The only histidine in ImmR, an HTH-type transcriptional regulator from Eubacteriales, sits in a short loop between helices, and the antibody Fv discussed here is modelled against that loop and the surface around it. All structures and binding effects below are computed rather than measured, so they may be mistaken.

Target sequence: MTKLPERLRLLRKERHMTQAETAQAMEMVYITYRRYETGEREPDASTLVRMADFYQVTLDYLVGRSEKRS

Starting Fv: VH: EVQLVESGGGLVKPGGSLRLSCAASGFTVGDYHMHWVRQTPEKRLEWVATIFPGGGYKYFPDSVKGRFTISRDNAKNSLYLQMNSLRAEDTAVYYCARTSREKTPSGWRPNVVWGQGTTVTVSS VL: DIVMTQTPLSLSVTPGQPASISCKSSQRLEDGDGQTYLNWYLQKPGQSPQLLIYYASNRESGVPDRFSGSGSGTDFTLKISRVEAEDVGVYYCMQSLQLPYTFGGGTKVEIK

A model of the two together, with the target as the first chain:
């Protein structure tokens, strides 16, 4: 559907983080964050904004409507 | 060449404060995960502060949370540890550390750069 | 915090003989990507710690092949097949799965 799972994985790996420490940094439960990365769950709008703010990218990039990060 | 040089250690009484500095060269401190790691007189190693690149998410274990703060100054390419309300158990050699991962032909490897350490002694 | 339990606390080894160090973690050190975030460090006298083994079993560049790491889940082992004089120091296991990263208590290796 969206590119969110693959964009989350890409951004996390670029910053050399484990899934566990990424969840810590985003103040999320580990299992919930992991499910966003696999596509088993989709975040609500406020969570999506928090993800975009954490990685300093646009929402359009994060969900795959743009290839430009900012 | 990548180097980290710590300074600011010394003798301080319990309840006192001390600010440690780490001068970095060969890389931009704001681009990397940066940490303070301490080694007690019993040779136990403890991660005590972490700052992420970019937005600067900071993490502290419970043992120092609320007493220590970590910061960086990109203009001086330096990392700092502000230690307040010091206790005898904070006596240690404090290392500045940079962590990253490097792509190799066989996969990813961690990369850790350590400074030489600076000694903090907390005693009456 | 992930507790890392390391045994023994010290080893006194005749040169050329093997050494084995155990590390147990309070939880599994695997992430959803299947990687095991267990590392082994050596701190030689007067030096900062240096990486020997990363992700349970991979030798760092320049580390002699007499060093090997094994294990999975919560149980890990570092082996030195033939201890040499330059191997003296304190060995630590360390987990890098989640913050705070935590070390084992260390194993001092000495030559008899």
């Amino acid at each position: 559907m969206t590119k969110l799972p693959e964009r989350l994985r890409l951004l996390r790996k670029e910053r050399h983080m484990t899934q566990a420490e990424t969840a810590q940094a985003m103040e999320m439960v580990y299992i919930t964050y992991r499910r966003y990365e696999t596509g088993e769950r989709e975040p609500d709008a406020s969570t999506l904004v928090r993800m975009a703010d954490f990685y300093q990218v646009t929402l359009d990039y994060l969900v795959g409507r743009s290839e430009k990060r900012s | 060449e990548v180097q980290l040089v710590e300074s600011g250690g010394g003798l301080v009484k319990p309840g006192g404060s001390l600010r440690l500095s780490c001068a970095a060269s060969g890389f931009t401190v704001g681009d990397y995960h940066m940490h303070w790691v301490r080694q007690t007189p019993e040779k136990r190693l403890e991660w005590v502060a972490t700052i992420f690149p970019g937005g600067g998410y900071k993490y502290f274990p419970d043992s120092v949370k609320g007493r220590f703060t970590i910061s960086r100054d990109n203009a001086k390419n330096s990392l700092y540890l502000q230690m307040n309300s010091l206790r005898a158990e904070d006596t240690a050699v404090y290392y500045c550390a940079r962590t990253s991962r490097e792509k190799t032909p066989s996969g990813w490897r961690p990369n850790v750069v350590w400074g030489q350490g600076t000694t903090v002694t907390v005693s009456s | 915090d992930i507790v890392m339990t390391q045994t023994p606390l010290s080893l006194s080894v005749t040169p050329g003989q093997p050494a084995s160090i155990s590390c147990k973690s309070s939880q599994r050190l695997e992430d959803g990507d299947g990687q095991t975030y267990l590392n082994w460090y050596l701190q030689k006298p007067g030096q900062s710690p240096q990486l020997l083994i990363y992700y349970a079993s991979n030798r760092e560049s320049g580390v002699p092949d007499r060093f090997s790491g094994s294990g999975s889940g919560t149980d890990f082992t570092l082996k030195i097949s033939r201890v040499e004089a330059e191997d003296v120091g304190v060995y630590y296991c360390m987990q890098s799965l989640q913050l705070p990263y935590t070390f084992g208590g260390g194993t001092k290796v000495e030559i008899k």

Numbering runs sequentially along each chain, without an antibody numbering scheme. At the start, the heavy chain covers that histidine, target His16, and a hydrophobic patch of Met17, Ala25 and Phe54. The light chain meets a more polar stretch of the target, including Thr18, Gln19, Glu21, Gln24 and Tyr30.

## Mutant 1

The changes are heavy-chain Phe52 to Tyr and Tyr57 to Phe in CDR-H2, plus light-chain Asp31 to Leu in CDR-L1. Phe52 covers the hydrophobic patch, and Tyr57 rests on target Ala25. Asp31 lies against target Thr18 and Gln19, hydrogen bonding to the Gln19 backbone and Tyr30.

This mutant scores far below the start, which remains the working design. It has no reliable pose to inspect. Leucine cannot make aspartate's side-chain hydrogen bonds, and a hydroxyl may suit the patch poorly, but neither effect is isolated.

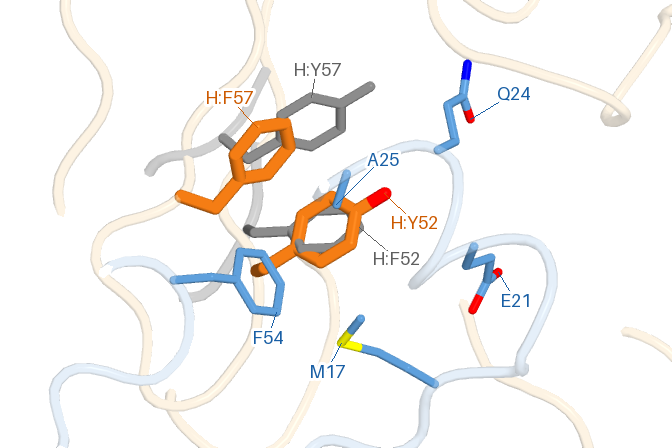
Heavy-chain Phe52 to Tyr and Tyr57 to Phe near target Met17, Ala25 and Phe54, with old side chains gray, new ones orange and target residues blue. Each close-up shows one of several predicted models, with close polar atoms joined by dashes; some don't hold up in repeat predictions, and the text doesn't count them.

## Mutant 2

All the changes are in the heavy chain: Gly54 to Lys and Gly55 to Asn in CDR-H2, and Arg101 to Lys in CDR-H3. Neither glycine has a lasting contact, while Arg101 leans on target His16.

The result is predicted to bind more tightly and becomes the working design. Asn55 hydrogen bonds to the backbone of target Phe54 and lies against Gln56. Heavy-chain Lys54 only grazes target Gln56, Lys101 keeps the histidine contact, and light-chain Asp31 leaves target Thr18. Asn55 is the likeliest contributor, since its amide adds a polar anchor beside the hydrophobic patch.

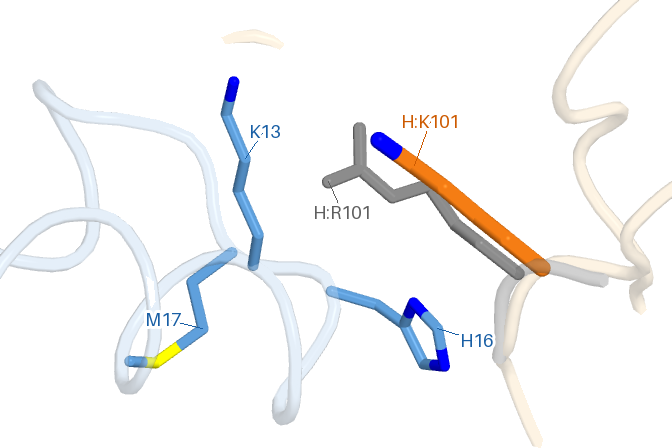
Heavy-chain Arg101 to Lys beside target Lys13, His16 and Met17.

## Mutant 3

Light-chain Gly32 to Leu in CDR-L1 comes with Leu97 to His and Gln98 to Tyr in CDR-L3. The Gly32 backbone hydrogen bonds to target Gln19 and Tyr30. Leu97 bonds through its backbone to target Thr18 and touches Ala20, while Gln98 skims target Ala20, Glu21 and Gln24.

The modelled interaction gets much weaker, and the changes are dropped. Leu32 presses against target Gln19 and Arg34 but loses the Tyr30 bond, and light-chain Asp31 loses its bond to the Gln19 backbone. His97 gives up target Ala20, while Tyr98 reaches both Ala20 and Tyr30. The added bulk may displace CDR-L1.

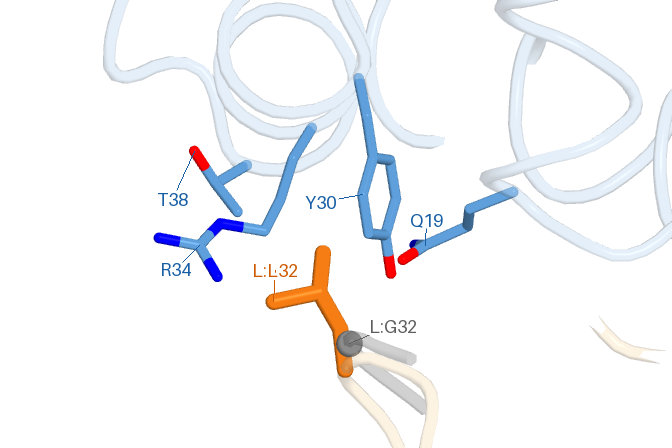
Light-chain Gly32 to Leu among target Gln19, Tyr30 and Arg34.

## Mutant 4

Here the light chain takes Asp33 to Glu, Tyr37 to His and Gln98 to Leu. In CDR-L1, Asp33 forms a salt bridge with target Arg12, near the like charge of target Glu37, and Tyr37 rests on target Thr18. Gln98 makes only glancing contacts.

Predicted binding is far weaker, so the working design stays. Glu33 bridges to target Arg12 and Lys13, His37 still meets Thr18, and Leu98 covers target Ala20 and Gln24. However, light-chain Gly32 loses its hydrogen bonds, and Asp31 its bond to the target Gln19 backbone. Extra charge pairing apparently cannot compensate for a disturbed loop or the smaller ring.

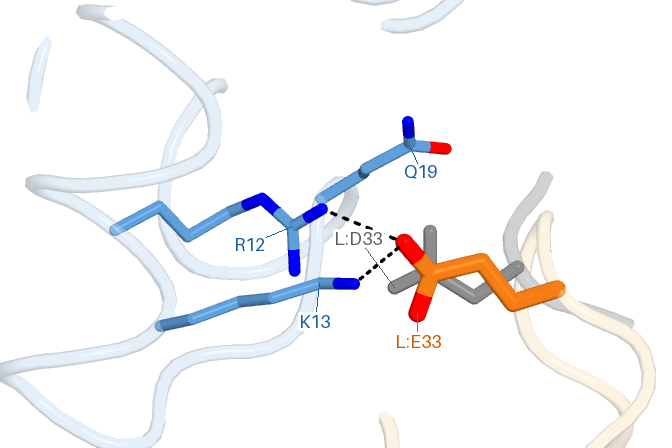
Light-chain Asp33 to Glu with target Arg12, Lys13 and Gln19.

## Mutant 5

This pairs heavy-chain Asn55 to Phe with light-chain Gly32 to Thr. Both old residues make hydrogen bonds, Asn55 to the target Phe54 backbone and Gly32 to target Gln19 and Tyr30.

The pair scores far below the working design and is set aside. Phe55 lies against target Phe54 and Gln56 but has no amide to bond with. Thr32 bonds to target Gln19 and touches Arg34, losing Tyr30, and heavy-chain His33 in CDR-H1 slips off target Met17. Either the missing anchor or crowding in CDR-L1 could be responsible.

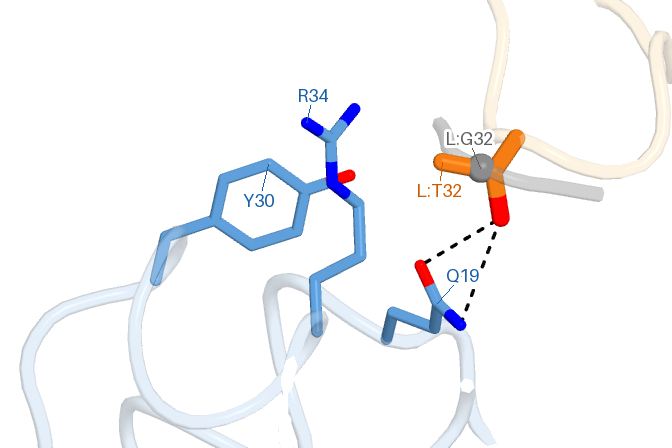
Light-chain Gly32 to Thr beside target Gln19, Tyr30 and Arg34.

## Mutant 6

The heavy-chain changes are Phe52 to Asn, Tyr59 to Lys and Trp108 to Tyr. Phe52 spans target Met17, Ala25 and Phe54, Tyr59 in CDR-H2 brushes target Gln24, and Trp108 in CDR-H3 sits against target His16.

This version is expected to bind much more weakly and is not kept. Tyr108 still reaches the histidine, but Asn52 and Lys59 make no consistent contact, and heavy-chain His33 leaves target Met17. The probable main cost is that a small polar residue cannot cover the patch as a phenyl ring does.

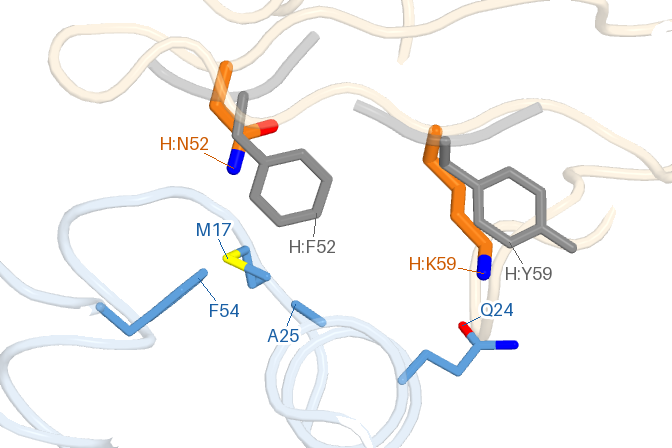
Heavy-chain Phe52 to Asn and Tyr59 to Lys near target Met17, Gln24, Ala25 and Phe54.

## Mutant 7

Heavy-chain Ser100 to Asn joins light-chain Gly32 to Ile and Leu99 to Trp. Ser100 in CDR-H3 grazes target His16, and Gly32 bonds to target Gln19 and Tyr30. Leu99 in CDR-L3 touches target Glu21 and bonds through its backbone to Gln24.

The modelled interaction weakens sharply, leaving the working design in place. Trp99 adds a hydrogen bond to target Glu21, but Asn100 has no stable contact, and Ile32 touches target Gln19 without glycine's hydrogen bonds. Again, the target may leave too little room for a side chain there.

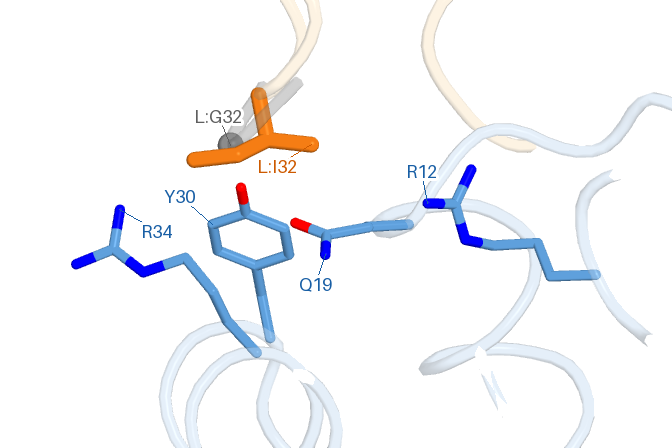
Light-chain Gly32 to Ile with target Arg12, Gln19, Tyr30 and Arg34.

## Mutant 8

Heavy-chain Lys101 to Gln comes with light-chain Asn58 to Ser and Gln98 to Ile. Lys101 rests on target His16, Asn58 in CDR-L2 has no regular partner, and Gln98 skims target Ala20, Glu21 and Gln24.

The mutant scores above the working design and replaces it. Gln101 keeps the histidine contact and Ser58 stays uninvolved, while Ile98 settles onto target Ala20 and Gln24. Light-chain Asp31 regains target Thr18 and bonds to the Ala20 backbone, and heavy-chain His33 bonds to the target Arg15 backbone. A branched hydrophobic side chain plausibly fits well against alanine's methyl group, though its contribution is not isolated.

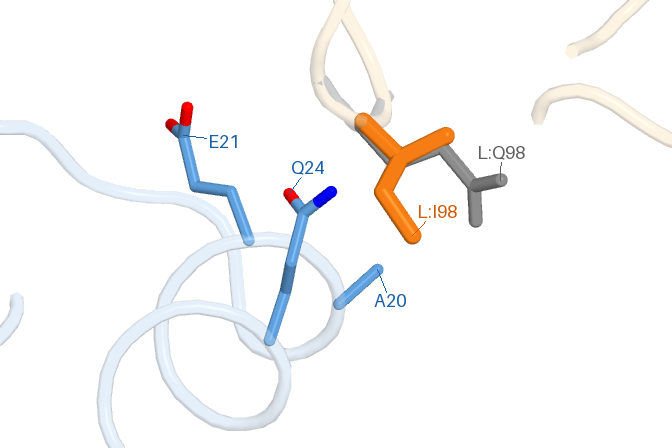
Light-chain Gln98 to Ile beside target Ala20, Glu21 and Gln24.

## Mutant 9

The changes are heavy-chain Tyr59 to Ser and light-chain Ile98 to Met. Tyr59 just reaches target Gln24, and Ile98 lies on target Ala20 and Gln24.

Binding is predicted to be weaker, so neither is retained. Met98 has the same partners as isoleucine, while Ser59 has none. The contacts explain little, although methionine's flexibility or the loss of the tyrosine ring could matter.

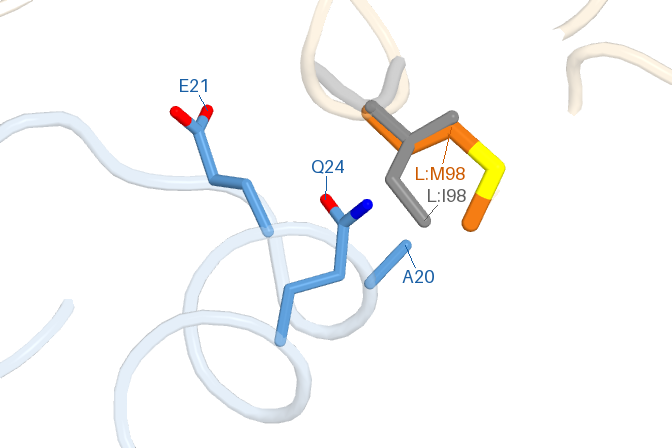
Light-chain Ile98 to Met with target Ala20, Glu21 and Gln24.

## Mutant 10

Heavy-chain Tyr57 to Val accompanies light-chain Asp31 to Glu and Ile98 to Gln. Tyr57 touches target Ala25, and Ile98 covers target Ala20 and Gln24. Asp31 bonds to target Tyr30 and the backbone of Gln19 and Ala20.

The mutant scores about level with the working design, which is retained. Val57 reaches target Phe54 as well as Ala25, and Glu31 preserves the bonds to the target backbone, though not to Tyr30. Gln98 makes only light contact, light-chain Gly32 loses its hydrogen bonds and Asp33 its salt bridge. Added packing, including at heavy-chain Asn55, may offset these losses.

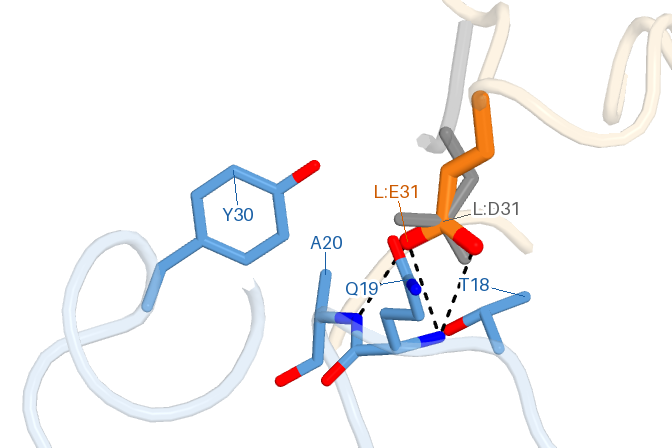
Light-chain Asp31 to Glu near target Thr18, Gln19, Ala20 and Tyr30.

## Mutant 11

Heavy-chain Gln101 to Lys restores an earlier residue, alongside light-chain Glu30 to Leu in CDR-L1. Gln101 lies against target His16, and Glu30 has no persistent contact.

The modelled interaction gets stronger, and both changes are carried forward. Lys101 meets the same histidine, and Leu30 stays off the target. Heavy-chain Asn55 gains contact with target Gln56, while light-chain Gly32 loses its bond to target Gln19. Light-chain Asp33 leaves both its partner, target Arg12, and the repelling Glu37. The contacts offer no clear explanation, though the more positive net charge might help.

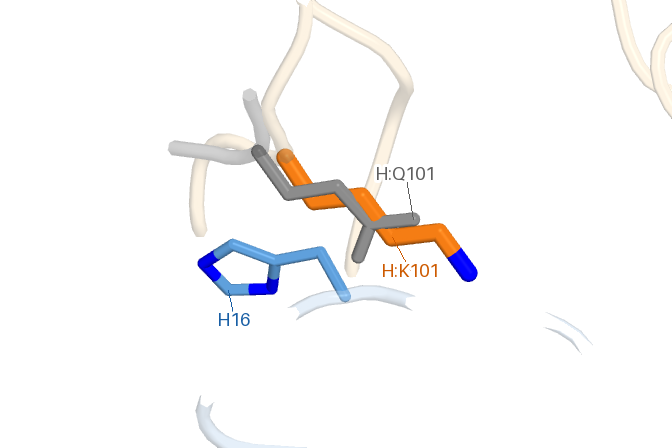
Heavy-chain Gln101 to Lys beside target His16.

## Mutant 12

This combines heavy-chain Asn55 to Val with light-chain Asp31 to Glu and Tyr101 to Arg. Asn55 bonds to the target backbone at Phe54, and Asp31 does so at Gln19 and Ala20. Tyr101 in CDR-L3 hydrogen bonds to target Glu21.

The combination is predicted to bind far more weakly and is discarded. Val55 only brushes the target, and Arg101 finds no stable partner despite the negative charge on Glu21. Glu31 keeps aspartate's contacts, although light-chain Gly32 loses target Tyr30. Since Glu31 also appears in the neutral mutant 10, suspicion falls on the other two changes.

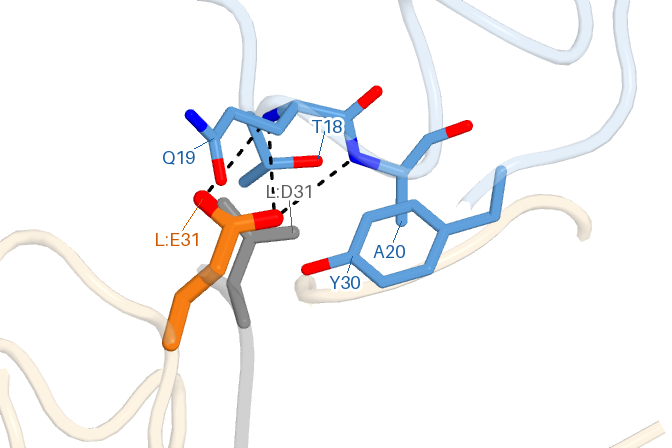
Light-chain Asp31 to Glu among target Thr18, Gln19, Ala20 and Tyr30.

## Mutant 13

Heavy-chain His33 to Val and Lys54 to Val come with light-chain Gly32 to Val. His33 bonds to the target Arg15 backbone and rests on Met17, Lys54 grazes target Arg15 and Gln56, and Gly32 bonds to target Tyr30.

It scores far below the working design and goes no further. The pose is too uncertain to assign contacts. Valine lacks histidine's hydrogen-bonding ring, and the result also fits the earlier glycine replacements in CDR-L1.

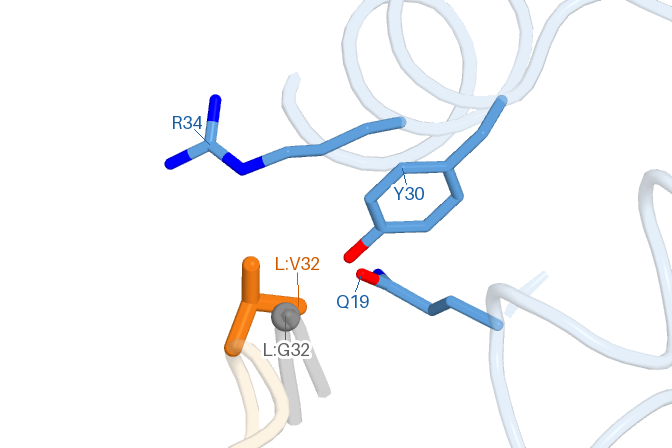
Light-chain Gly32 to Val with target Gln19, Tyr30 and Arg34.

## Mutant 14

The heavy chain takes Tyr57 to Leu and Asn111 to Asp. Tyr57 sits on target Ala25, while Asn111 in CDR-H3 has no lasting contact.

Predicted binding is essentially unchanged, and the working design stands. Leu57 touches target Ala25 and Phe54, as valine does in mutant 10, and Asp111 stays out of contact. This edge of the patch seems to accept aliphatic and aromatic side chains alike.

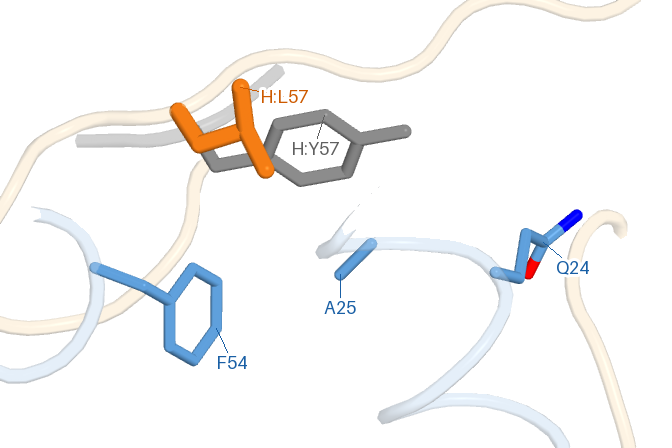
Heavy-chain Tyr57 to Leu near target Gln24, Ala25 and Phe54.

## Mutant 15

The light-chain changes are Asp31 to Ser and Tyr37 to Arg. Both old residues touch target Thr18, and Asp31 also bonds to the backbone of target Gln19 and Ala20.

The modelled interaction becomes far weaker, so neither is adopted. No dependable pose emerges. Serine may be a poor substitute for a carboxylate at the start of a helix, where backbone NH groups are exposed, and arginine may fit Thr18 less well than a ring.

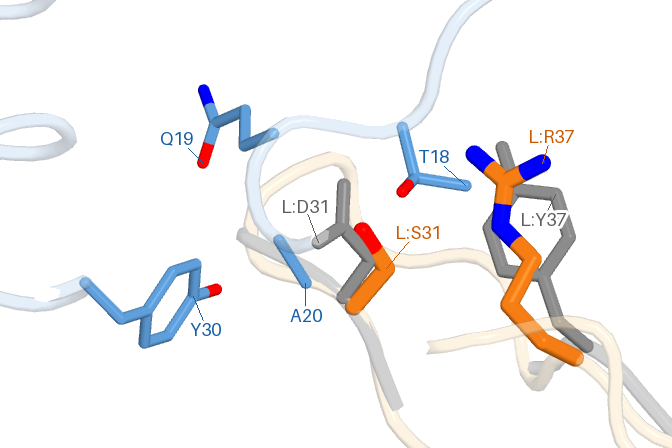
Light-chain Asp31 to Ser and Tyr37 to Arg, laid onto the working design's pose, with target Thr18, Gln19, Ala20 and Tyr30.

## What this target wants

The best design is mutant 11, which scores far above the start and has a confidently modelled interface. It carries heavy-chain Gly54 to Lys, Gly55 to Asn and Arg101 to Lys, with light-chain Glu30 to Leu, Asn58 to Ser and Gln98 to Ile.

Final Fv: VH: EVQLVESGGGLVKPGGSLRLSCAASGFTVGDYHMHWVRQTPEKRLEWVATIFPKNGYKYFPDSVKGRFTISRDNAKNSLYLQMNSLRAEDTAVYYCARTSKEKTPSGWRPNVVWGQGTTVTVSS VL: DIVMTQTPLSLSVTPGQPASISCKSSQRLLDGDGQTYLNWYLQKPGQSPQLLIYYASSRESGVPDRFSGSGSGTDFTLKISRVEAEDVGVYYCMQSLILPYTFGGGTKVEIK

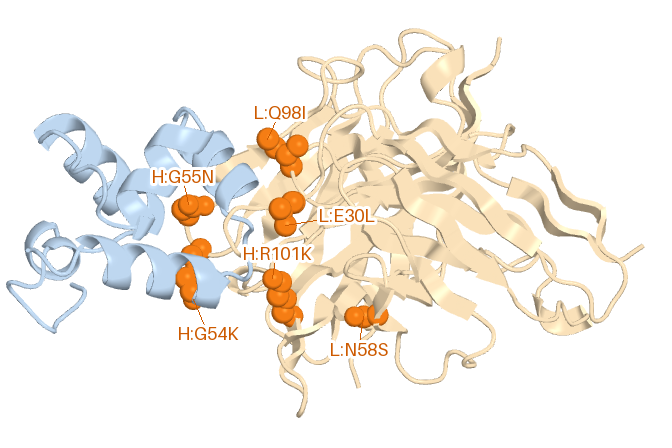
The final complex, with the target pale blue, the binder pale orange and side chains that differ from the start as orange spheres.

Every mutant combines changes, so preferences at single positions are inferences. In the heavy chain, the predictions favor Phe52 on the target's hydrophobic patch, flanked by His33 and Asn55, whose polar side chains bond to the target backbone. Lys101 and Trp108 lie against target His16, while position 57 appears to tolerate tyrosine, valine or leucine.

In the light chain, they favor a carboxylate at 31 facing the target Gln19 and Ala20 backbone, glycine at 32, and Tyr37 against target Thr18. Ile98 supplies hydrophobic contact between the backbone hydrogen bonds of Leu97 and Leu99, and Tyr101 offers a hydroxyl to target Glu21.

The predictions argue against bulk at light-chain 32, a more polar residue at heavy-chain 52, and nonpolar replacements for the side chains that bond to the target backbone. An extra salt bridge at the rim does not appear to make up for disturbing the center of the site.